Scientist: The target is the tight junction protein ZO-1, and the binder is a nanobody, with both chains numbered straight along the sequences shown.

Target: GSHMRPSMKLVKFRKGDSVGLRLAGGNDVGIFVAGVLEDSPAAKEGLEEGDQILRVNNVDFTNIIREEAVLFLLDLPKGEEVTILAQKKKAAGGGLWFSDWL

Starting nanobody: QVQLVESGGGLVQAGGSLRLSCAASGSTIIIDLMGWYRQAPGKQRDFLAVISSNGRTLYADSVKGRFTISRDNAKNTAYLQMNSLKVEDTAVYYCAALNLGPYPQRYWGQGTQVTVSS

Computed backbone of the complex, before any changes:
């Protein structure tokens, strides 16, 4: 097969009432997945705790402020296709910020 | 280029109210996200509120119920209504704007001083 970048994931699902994610990180360390709701579409498509979110749809998550990231995910319409480019990390940074479940 | 101009800051007694405005000039599109932050001396910049072009809002717990963010999309202007002000609200208040997309563009205002006296 083609040579894949082994740490990268492209996850696609449709937003239900929520995206089923909890975020961690901060403004200068990046946005990470702190939790994925069990049996959610995001979990079924392989998004995992500890993954760094690099992009959601056409939005760059490497330079977004954490509260903006939260609002962006909350503001996505129900039924919208969500495409997440994520990078698997061996250890998440020691950030102190966590979102509510989104 | 987009420039953010804050206004409405000043000196107010505790228990009083202020309304801050942030006008974004130079934009040909409605700005996706507009928000308010503050920084008190010796402290890190704190998030207060953010609003999307669809009117969805998010607030910091510390100001929920006292502060209200709103916007006028036709004017690309965000507002922060601050009620029941406390001495602890004394800070420089910054407006922020973000246009989303593959090349996001972030803008900050220069800040406006709010001083709450007891």
């Amino acid at each position: 097969g083609s040579h894949m970048r082994p740490s990268m994931k492209l996850v696609k699902f449709r937003k239900g009432d929520s995206v089923g994610l909890r975020l961690a990180g901060g403004n200068d360390v990046g946005i990470f997945v702190a939790g994925v709701l069990e049996d959610s579409p995001a979990a079924k498509e392989g998004l995992e705790e500890g993954d760094q979110i690099l992009r959601v749809n056409n939005v760059d998550f490497t330079n977004i402020i954490r509260e903006e990231a939260v609002l962006f995910l909350l503001d996505l319409p129900k039924g919208e296709e969500v495409t997440i480019l994520a990078q698997k990390k061996k250890a998440a940074g020691g950030g102190l910020w966590f979102s509510d479940w989104l | 280029q987009v420039q953010l101009v804050e206004s409405g800051g000043g000196l107010v007694q505790a228990g009083g109210s202020l309304r801050l405005s942030c006008a974004a000039s130079g934009s040909t599109i409605i700005i996706d996200l507009m928000g308010w932050y503050r920084q008190a001396p010796g402290k890190q910049r704190d998030f207060l509120a953010v609003i999307s072009s669809n009117g969805r809002t998010l607030y910091a717990d510390s100001v929920k119920g006292r502060f209200t963010i709103s916007r006028d999309n036709a004017k690309n202007t965000a507002y922060l209504q601050m009620n029941s002000l406390k001495v602890e609200d004394t800070a420089v208040y910054y407006c922020a704007a973000l246009n989303l997309g593959p090349y996001p563009q972030r803008y900050w205002g220069q800040g406006t001083q709010v001083t709450v006296s007891s």

Nothing here is measured in a lab: the structures are computed, and each effect is called from how a structure prediction model rates the interface.

First round: Leu58→His in the binder's CDR2. How does it fare against the starting design, which is our working design for now?

Colleague: It is predicted to impair binding severely, so Leu58 stays. In the working design, Leu58 rests on the target's Glu67 and Val70, side by side on a helix. With His58, the model no longer settles on a reliable placement, so its contacts can't be read. A likely reason is that His is more polar than Leu and suits the greasy Val70 less well.

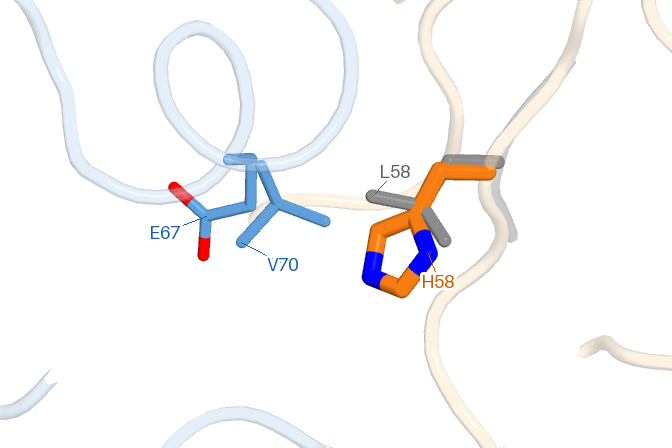
Close-up of Leu58→His, with the old side chain in gray, the new one in orange and the target's Glu67 and Val70 in blue. Only one of the repeated predictions is pictured each time, with dashes for its possible hydrogen bonds; the text goes by what most predictions agree on, which may be fewer bonds.

Scientist: Next is CDR3, with Leu98→Tyr. What happens there?

Colleague: Binding is predicted to diminish sharply, and the mutation is dropped. Leu98 lies against the target's Glu68. Once Tyr replaces it, the predicted complex again has no trustworthy arrangement. Tyr is much bulkier than Leu, so crowding is a reasonable guess, but no contacts are available to confirm it.

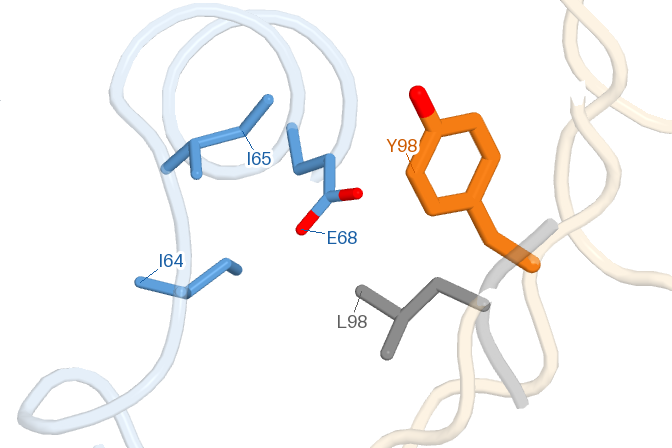
Close-up of Leu98→Tyr, with the target's Ile64, Ile65 and Glu68.

Scientist: Back to CDR2 for Asn54→Phe. What does the ring do beside the target's Asp75?

Colleague: It is predicted to impair binding, so Asn54 remains. Asn54 hydrogen-bonds to Asp75, near the end of the target's helix. Phe54 still touches Asp75, but only by packing. Its side chain can't form a hydrogen bond, which probably makes it a poor partner for a charged acid.

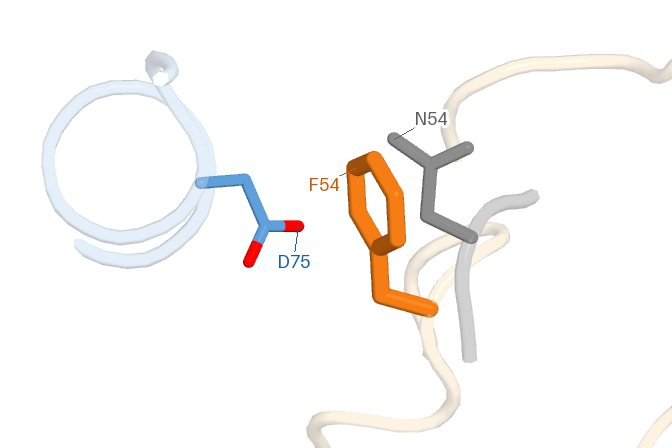
Close-up of Asn54→Phe, with the target's Asp75.

Scientist: And Gly101→Pro, in CDR3?

Colleague: This one is predicted to diminish binding by a wide margin, and Gly101 is kept. Gly101 only grazes the target's Asn58, Val59 and Asp60, which lie in a loop. With Pro101, the model finds no dependable pose. Pro is bulkier and far more rigid than Gly, so this part of CDR3 may be unable to keep its shape.

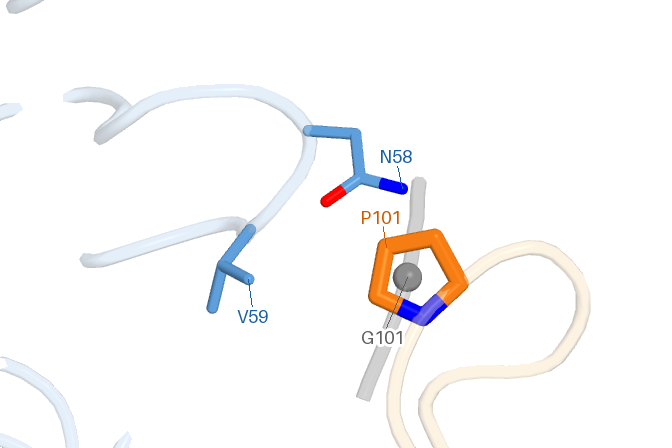
Close-up of Gly101→Pro, the variant laid onto the earlier design's pose, with the target's Asn58 and Val59.

Scientist: The next round pairs two CDR1 mutations, Ile29→Phe and Leu33→Phe. How do they do together?

Colleague: Together they are predicted to improve binding, and both enter the working design. Leu33 touches only the target's Glu68, whereas Phe33 reaches Glu68, Leu71 and Phe72. The binder's Leu58 also picks up Leu71. In exchange, Asn54 loses its hydrogen bond to Asp75, and Arg106 no longer packs on Ile65. The larger aromatic surface at position 33 plausibly helps. Residue 29 has no steady target contact before or after, but the pair was not tried apart, so the credit can't be divided.

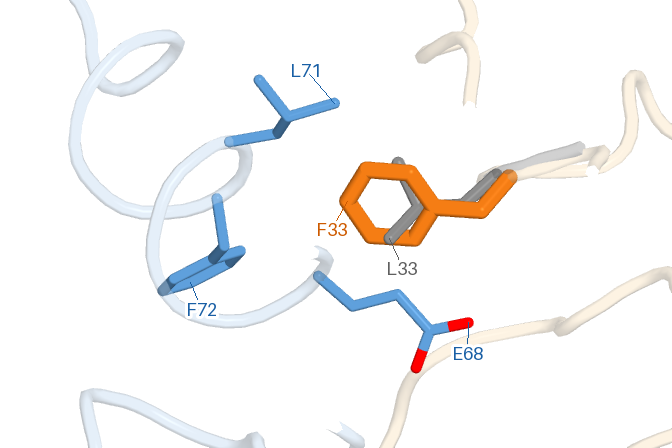
Close-up of Leu33→Phe, with the target's Glu68, Leu71 and Phe72.

Scientist: With both Phe residues in place, what about Pro104→Asn in CDR3?

Colleague: It is predicted to boost binding, so Asn104 joins the working design. Pro104 merely packs against the target's Asp60. The Asn104 side chain instead hydrogen-bonds to the backbone of Asp60 and Asn63, in the target's loops. That fits the chemistry: an Asn side chain can hydrogen-bond and a Pro side chain can't.

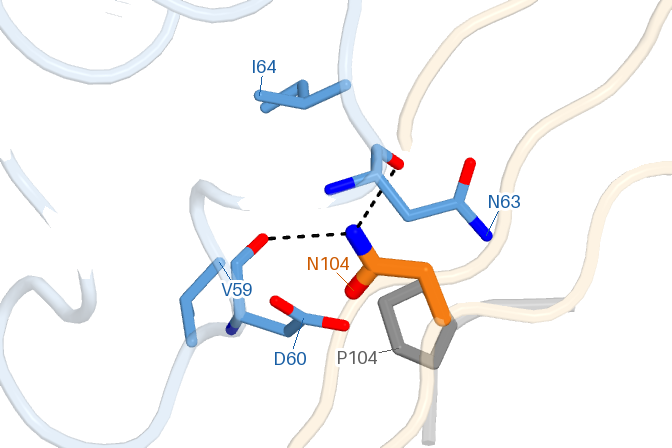
Close-up of Pro104→Asn, with the target's Val59, Asp60, Asn63 and Ile64.

Scientist: Now Arg56→Tyr in CDR2. Can an aromatic ring stand in for the charge?

Colleague: Not according to the prediction, which has it impair binding; Arg56 stays. The Arg packs on the target's Leu71 and Leu74 and forms a salt bridge with Asp75. Tyr56 keeps only packing on Asp75. The contacts show what is lost, but they don't settle which loss matters.

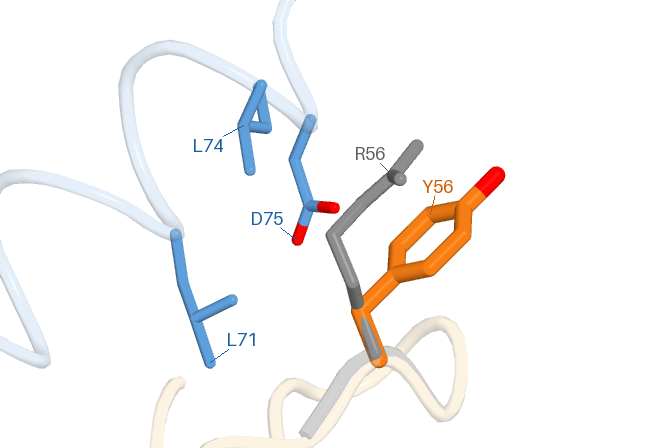
Close-up of Arg56→Tyr, with the target's Leu71, Leu74 and Asp75.

Scientist: What about Gln105→Thr, late in CDR3?

Colleague: Predicted binding is essentially unchanged, and Gln105 is retained. Neither Gln nor Thr makes a steady contact with the target, so a small effect is unsurprising.

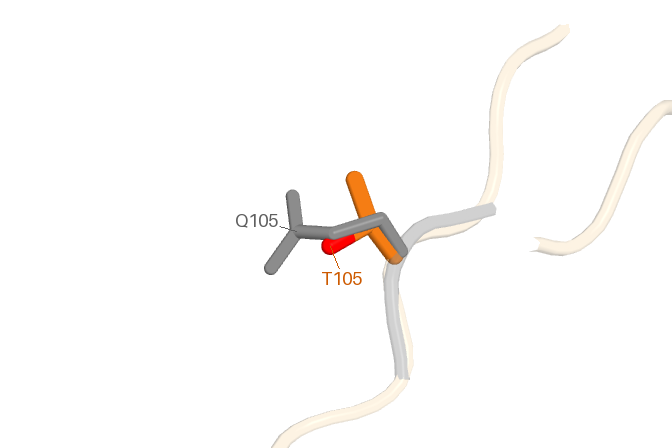
Close-up of Gln105→Thr, where no target residue is close enough to be drawn.

Scientist: Then Pro102→Arg, also in CDR3. It brings a positive charge towards the target's Arg55.

Colleague: The prediction barely moves, so Pro102 stays. Its backbone hydrogen-bonds to the target's Arg55, and its side chain packs on Asn58. Arg102 keeps the backbone bond but loses the packing, and its charge sits close to the like charge of Arg55. The preserved backbone bond may be why so little changes.

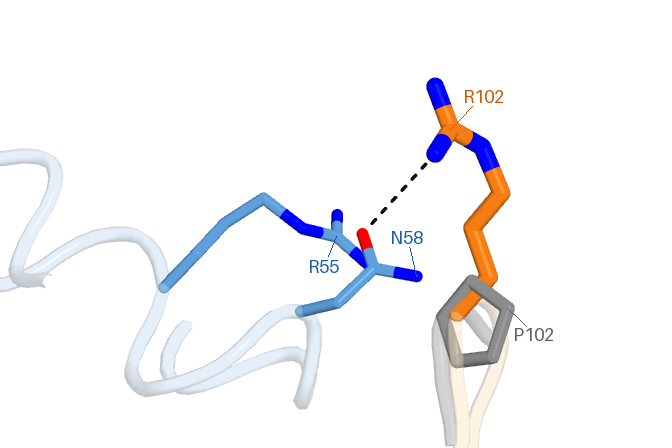
Close-up of Pro102→Arg, with the target's Arg55 and Asn58.

Scientist: Another pair, both in CDR2: Ser52→Ile with Asn54→Ser. Where does that land?

Colleague: About level with the working design in predicted binding, so neither is adopted. The two positions trade roles at the target's Asp75. Ser52 had the hydrogen bond while Asn54 packed; now Ile52 packs and Ser54 has the hydrogen bond. Keeping one polar link to the acid probably accounts for the balance, though the separate effects are unknown.

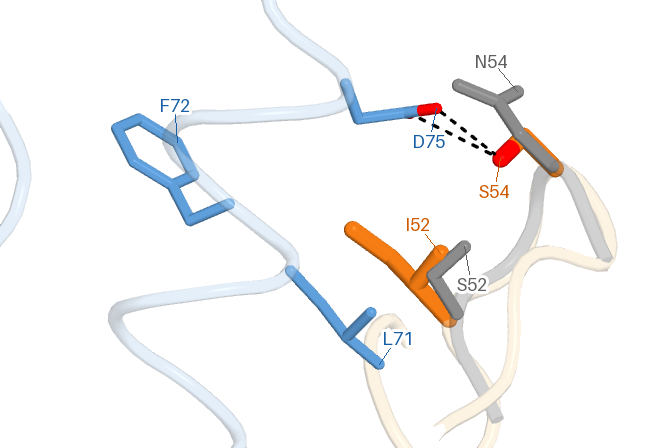
Close-up of Ser52→Ile and Asn54→Ser, with the target's Leu71, Phe72 and Asp75.

Scientist: Position 58 again, this time Leu58→Ile. Does the shape of the side chain matter?

Colleague: Hardly, as far as the model can tell: predicted binding holds steady, and Leu58 is kept. Ile58 packs on the same target residues as Leu58, namely Glu67, Val70 and Leu71. Both side chains are hydrophobic and similar in size, which likely makes them interchangeable here.

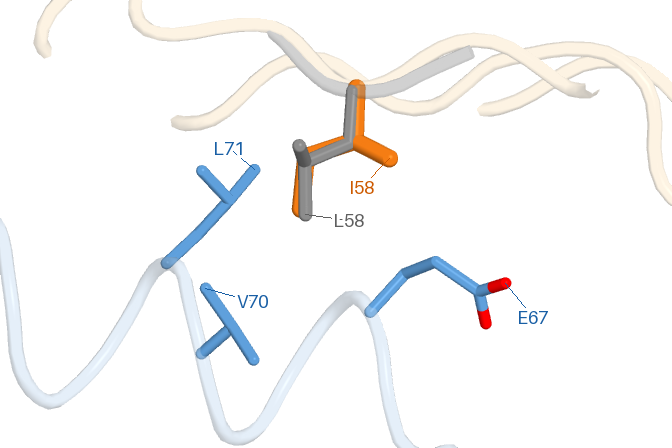
Close-up of Leu58→Ile, with the target's Glu67, Val70 and Leu71.

Scientist: And position 54 again, now as Asn54→Tyr?

Colleague: No real change in predicted binding, so Asn54 remains. In the working design Asn54 packs on the target's Asp75, and Tyr54 does the same. Unlike Phe, Tyr carries a hydroxyl group, which may make it more at ease beside an acid, although no hydrogen bond appears in the model.

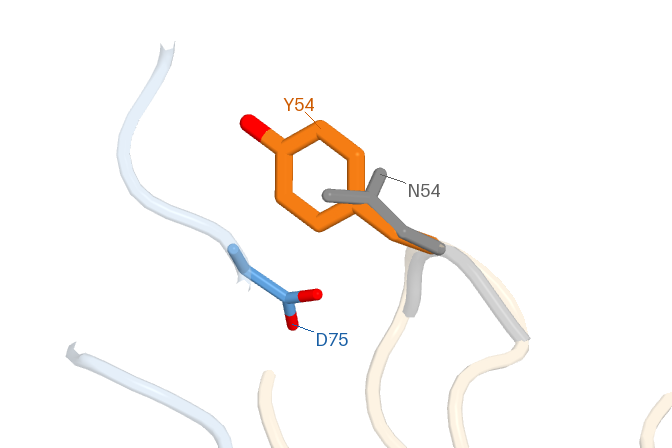
Close-up of Asn54→Tyr, with the target's Asp75.

Scientist: The next round joins Arg56→Gly in CDR2 to Leu100→Val in CDR3. Both shorten a side chain. What follows?

Colleague: Predicted binding stays about where it was, and the working design keeps Arg56 and Leu100. Gly56 gives up the salt bridge to the target's Asp75 and the packing on Leu74, leaving only a faint touch on Leu71. Val100 still packs on Val59 but lets go of Phe72. The contacts don't explain why so much loss costs so little. One mutation may offset the other, so this pair doesn't show that Arg56 is dispensable.

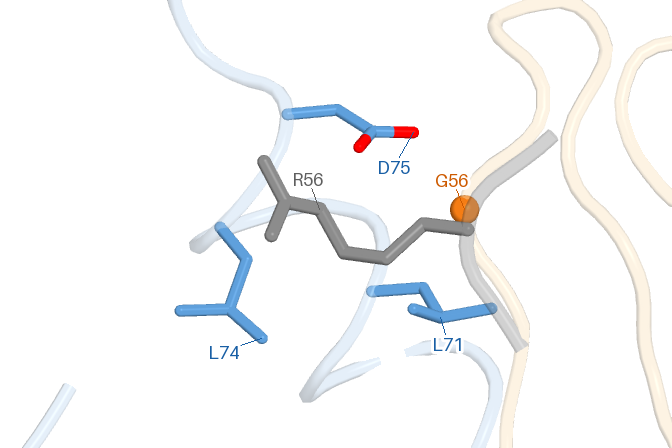
Close-up of Arg56→Gly, with the target's Leu71, Leu74 and Asp75.

Scientist: Now Phe33→Ile in CDR1 together with Leu98→Tyr in CDR3. How does that pair compare?

Colleague: It is predicted to impair binding, so Phe33 and Leu98 stay. Ile33 keeps the target's Glu68 and Leu71 but loses Phe72. Tyr98 can be placed this time, packing on Ile64 and Glu68. Elsewhere, Val50 and Ser52 gain packing on Leu71, and Asn54 regains its hydrogen bond to Asp75, while Phe47 loses Ile65 and Pro102 loses Asn58. Less aromatic surface at position 33 could contribute, but the two mutations can't be separated.

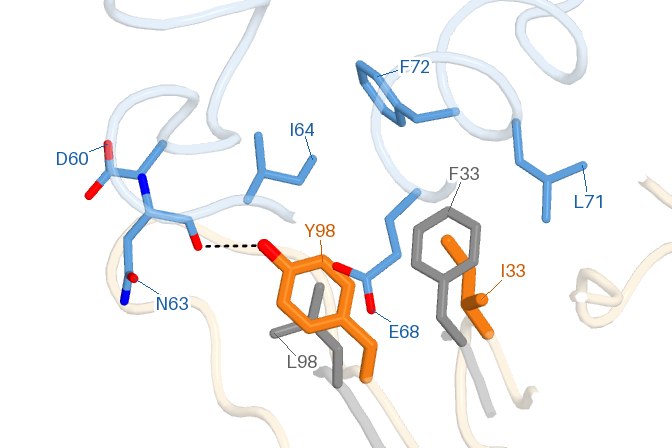
Close-up of Phe33→Ile and Leu98→Tyr, with the target's Asp60, Asn63, Ile64, Glu68, Leu71 and Phe72.

Scientist: Val50→Met is next, in CDR2. What does the longer side chain do?

Colleague: It is predicted to improve binding, and Met50 goes into the working design. Val50 packs on the target's Glu67; Met50 packs on Glu68 and Leu71 instead. Around Asp75, Ser52 and Arg56 gain packing and Asn54 gains a hydrogen bond, though Arg56 gives up its salt bridge. Phe47 also loses Ile65, and Pro102 loses Asn58. The likeliest reason is that Met, longer and still hydrophobic, covers Leu71 where Val did not.

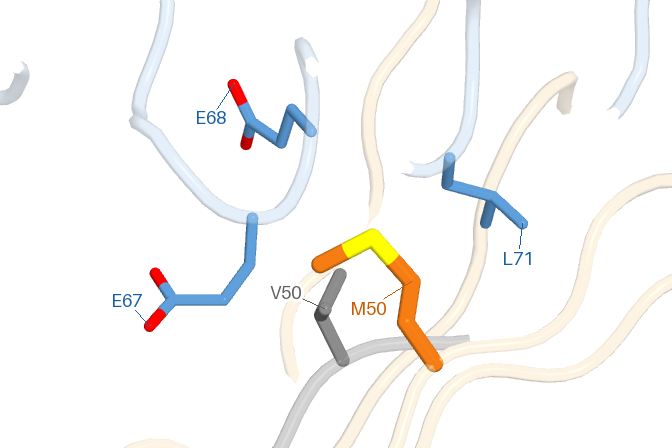
Close-up of Val50→Met, with the target's Glu67, Glu68 and Leu71.

Scientist: With Met50 in place, how about Ile51→Thr in CDR2 plus Leu98→His in CDR3?

Colleague: Predicted binding comes out much the same, so neither is taken up. Residue 51 just brushes the target's Leu71 as either Ile or Thr. His98 keeps the packing on Glu68 and adds a hydrogen bond to it. Tyr37 also gains packing and a hydrogen bond with Glu67, and Met50 gains packing there. Why these additions bring no predicted benefit isn't clear from the contacts.

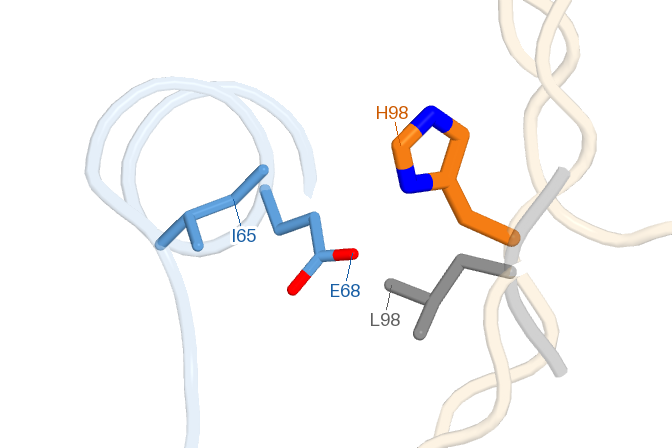
Close-up of Leu98→His, with the target's Ile65 and Glu68.

Scientist: So which design stands as the overall best?

Colleague: The one carrying Ile29→Phe, Leu33→Phe, Pro104→Asn and Val50→Met. Its binding is predicted to be far better than the starting design's.

Final nanobody: QVQLVESGGGLVQAGGSLRLSCAASGSTFIIDFMGWYRQAPGKQRDFLAMISSNGRTLYADSVKGRFTISRDNAKNTAYLQMNSLKVEDTAVYYCAALNLGPYNQRYWGQGTQVTVSS

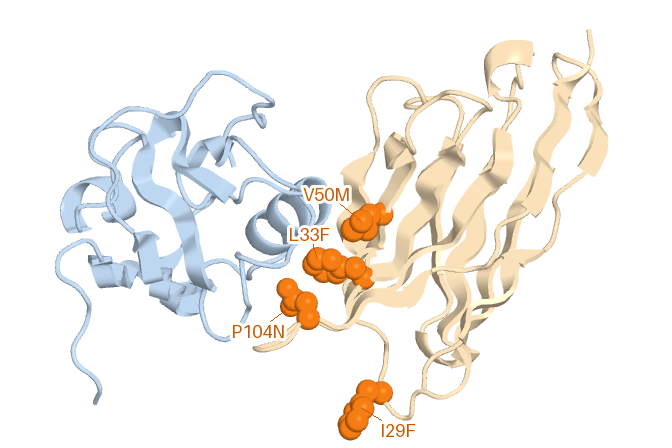
The whole final complex, with the target in pale blue, the binder in pale orange and the side chains that differ from the start as orange spheres.

Scientist: What does this target want from a binder, then?

Colleague: The predictions favor hydrophobic side chains over the helix face around the target's Val70, Leu71 and Phe72. At binder position 33 they favor Phe, though it was never tested alone. Position 50 does better with long, flexible Met than with Val. Position 58 accepts Leu or Ile, but not His.

Around that patch, the target offers acids and open backbone. Near Asp75, position 54 is predicted to tolerate Asn or Tyr, and Ser when paired with Ser52→Ile, while Phe does worse. Arg56 is favored over Tyr, but the level result for Gly56 alongside Val100 leaves its importance in doubt. In CDR3, Asn104 is favored over Pro because its side chain can reach the backbone of Asp60 and Asn63. Arg106 pairs with Glu68 and was never varied, so its value is only inferred.

As for what to avoid, the predictions warn against Pro at position 101, and against Tyr at 98, where Leu serves well and His holds level alongside Thr51. Positions 102 and 105 look tolerant of the single changes tried.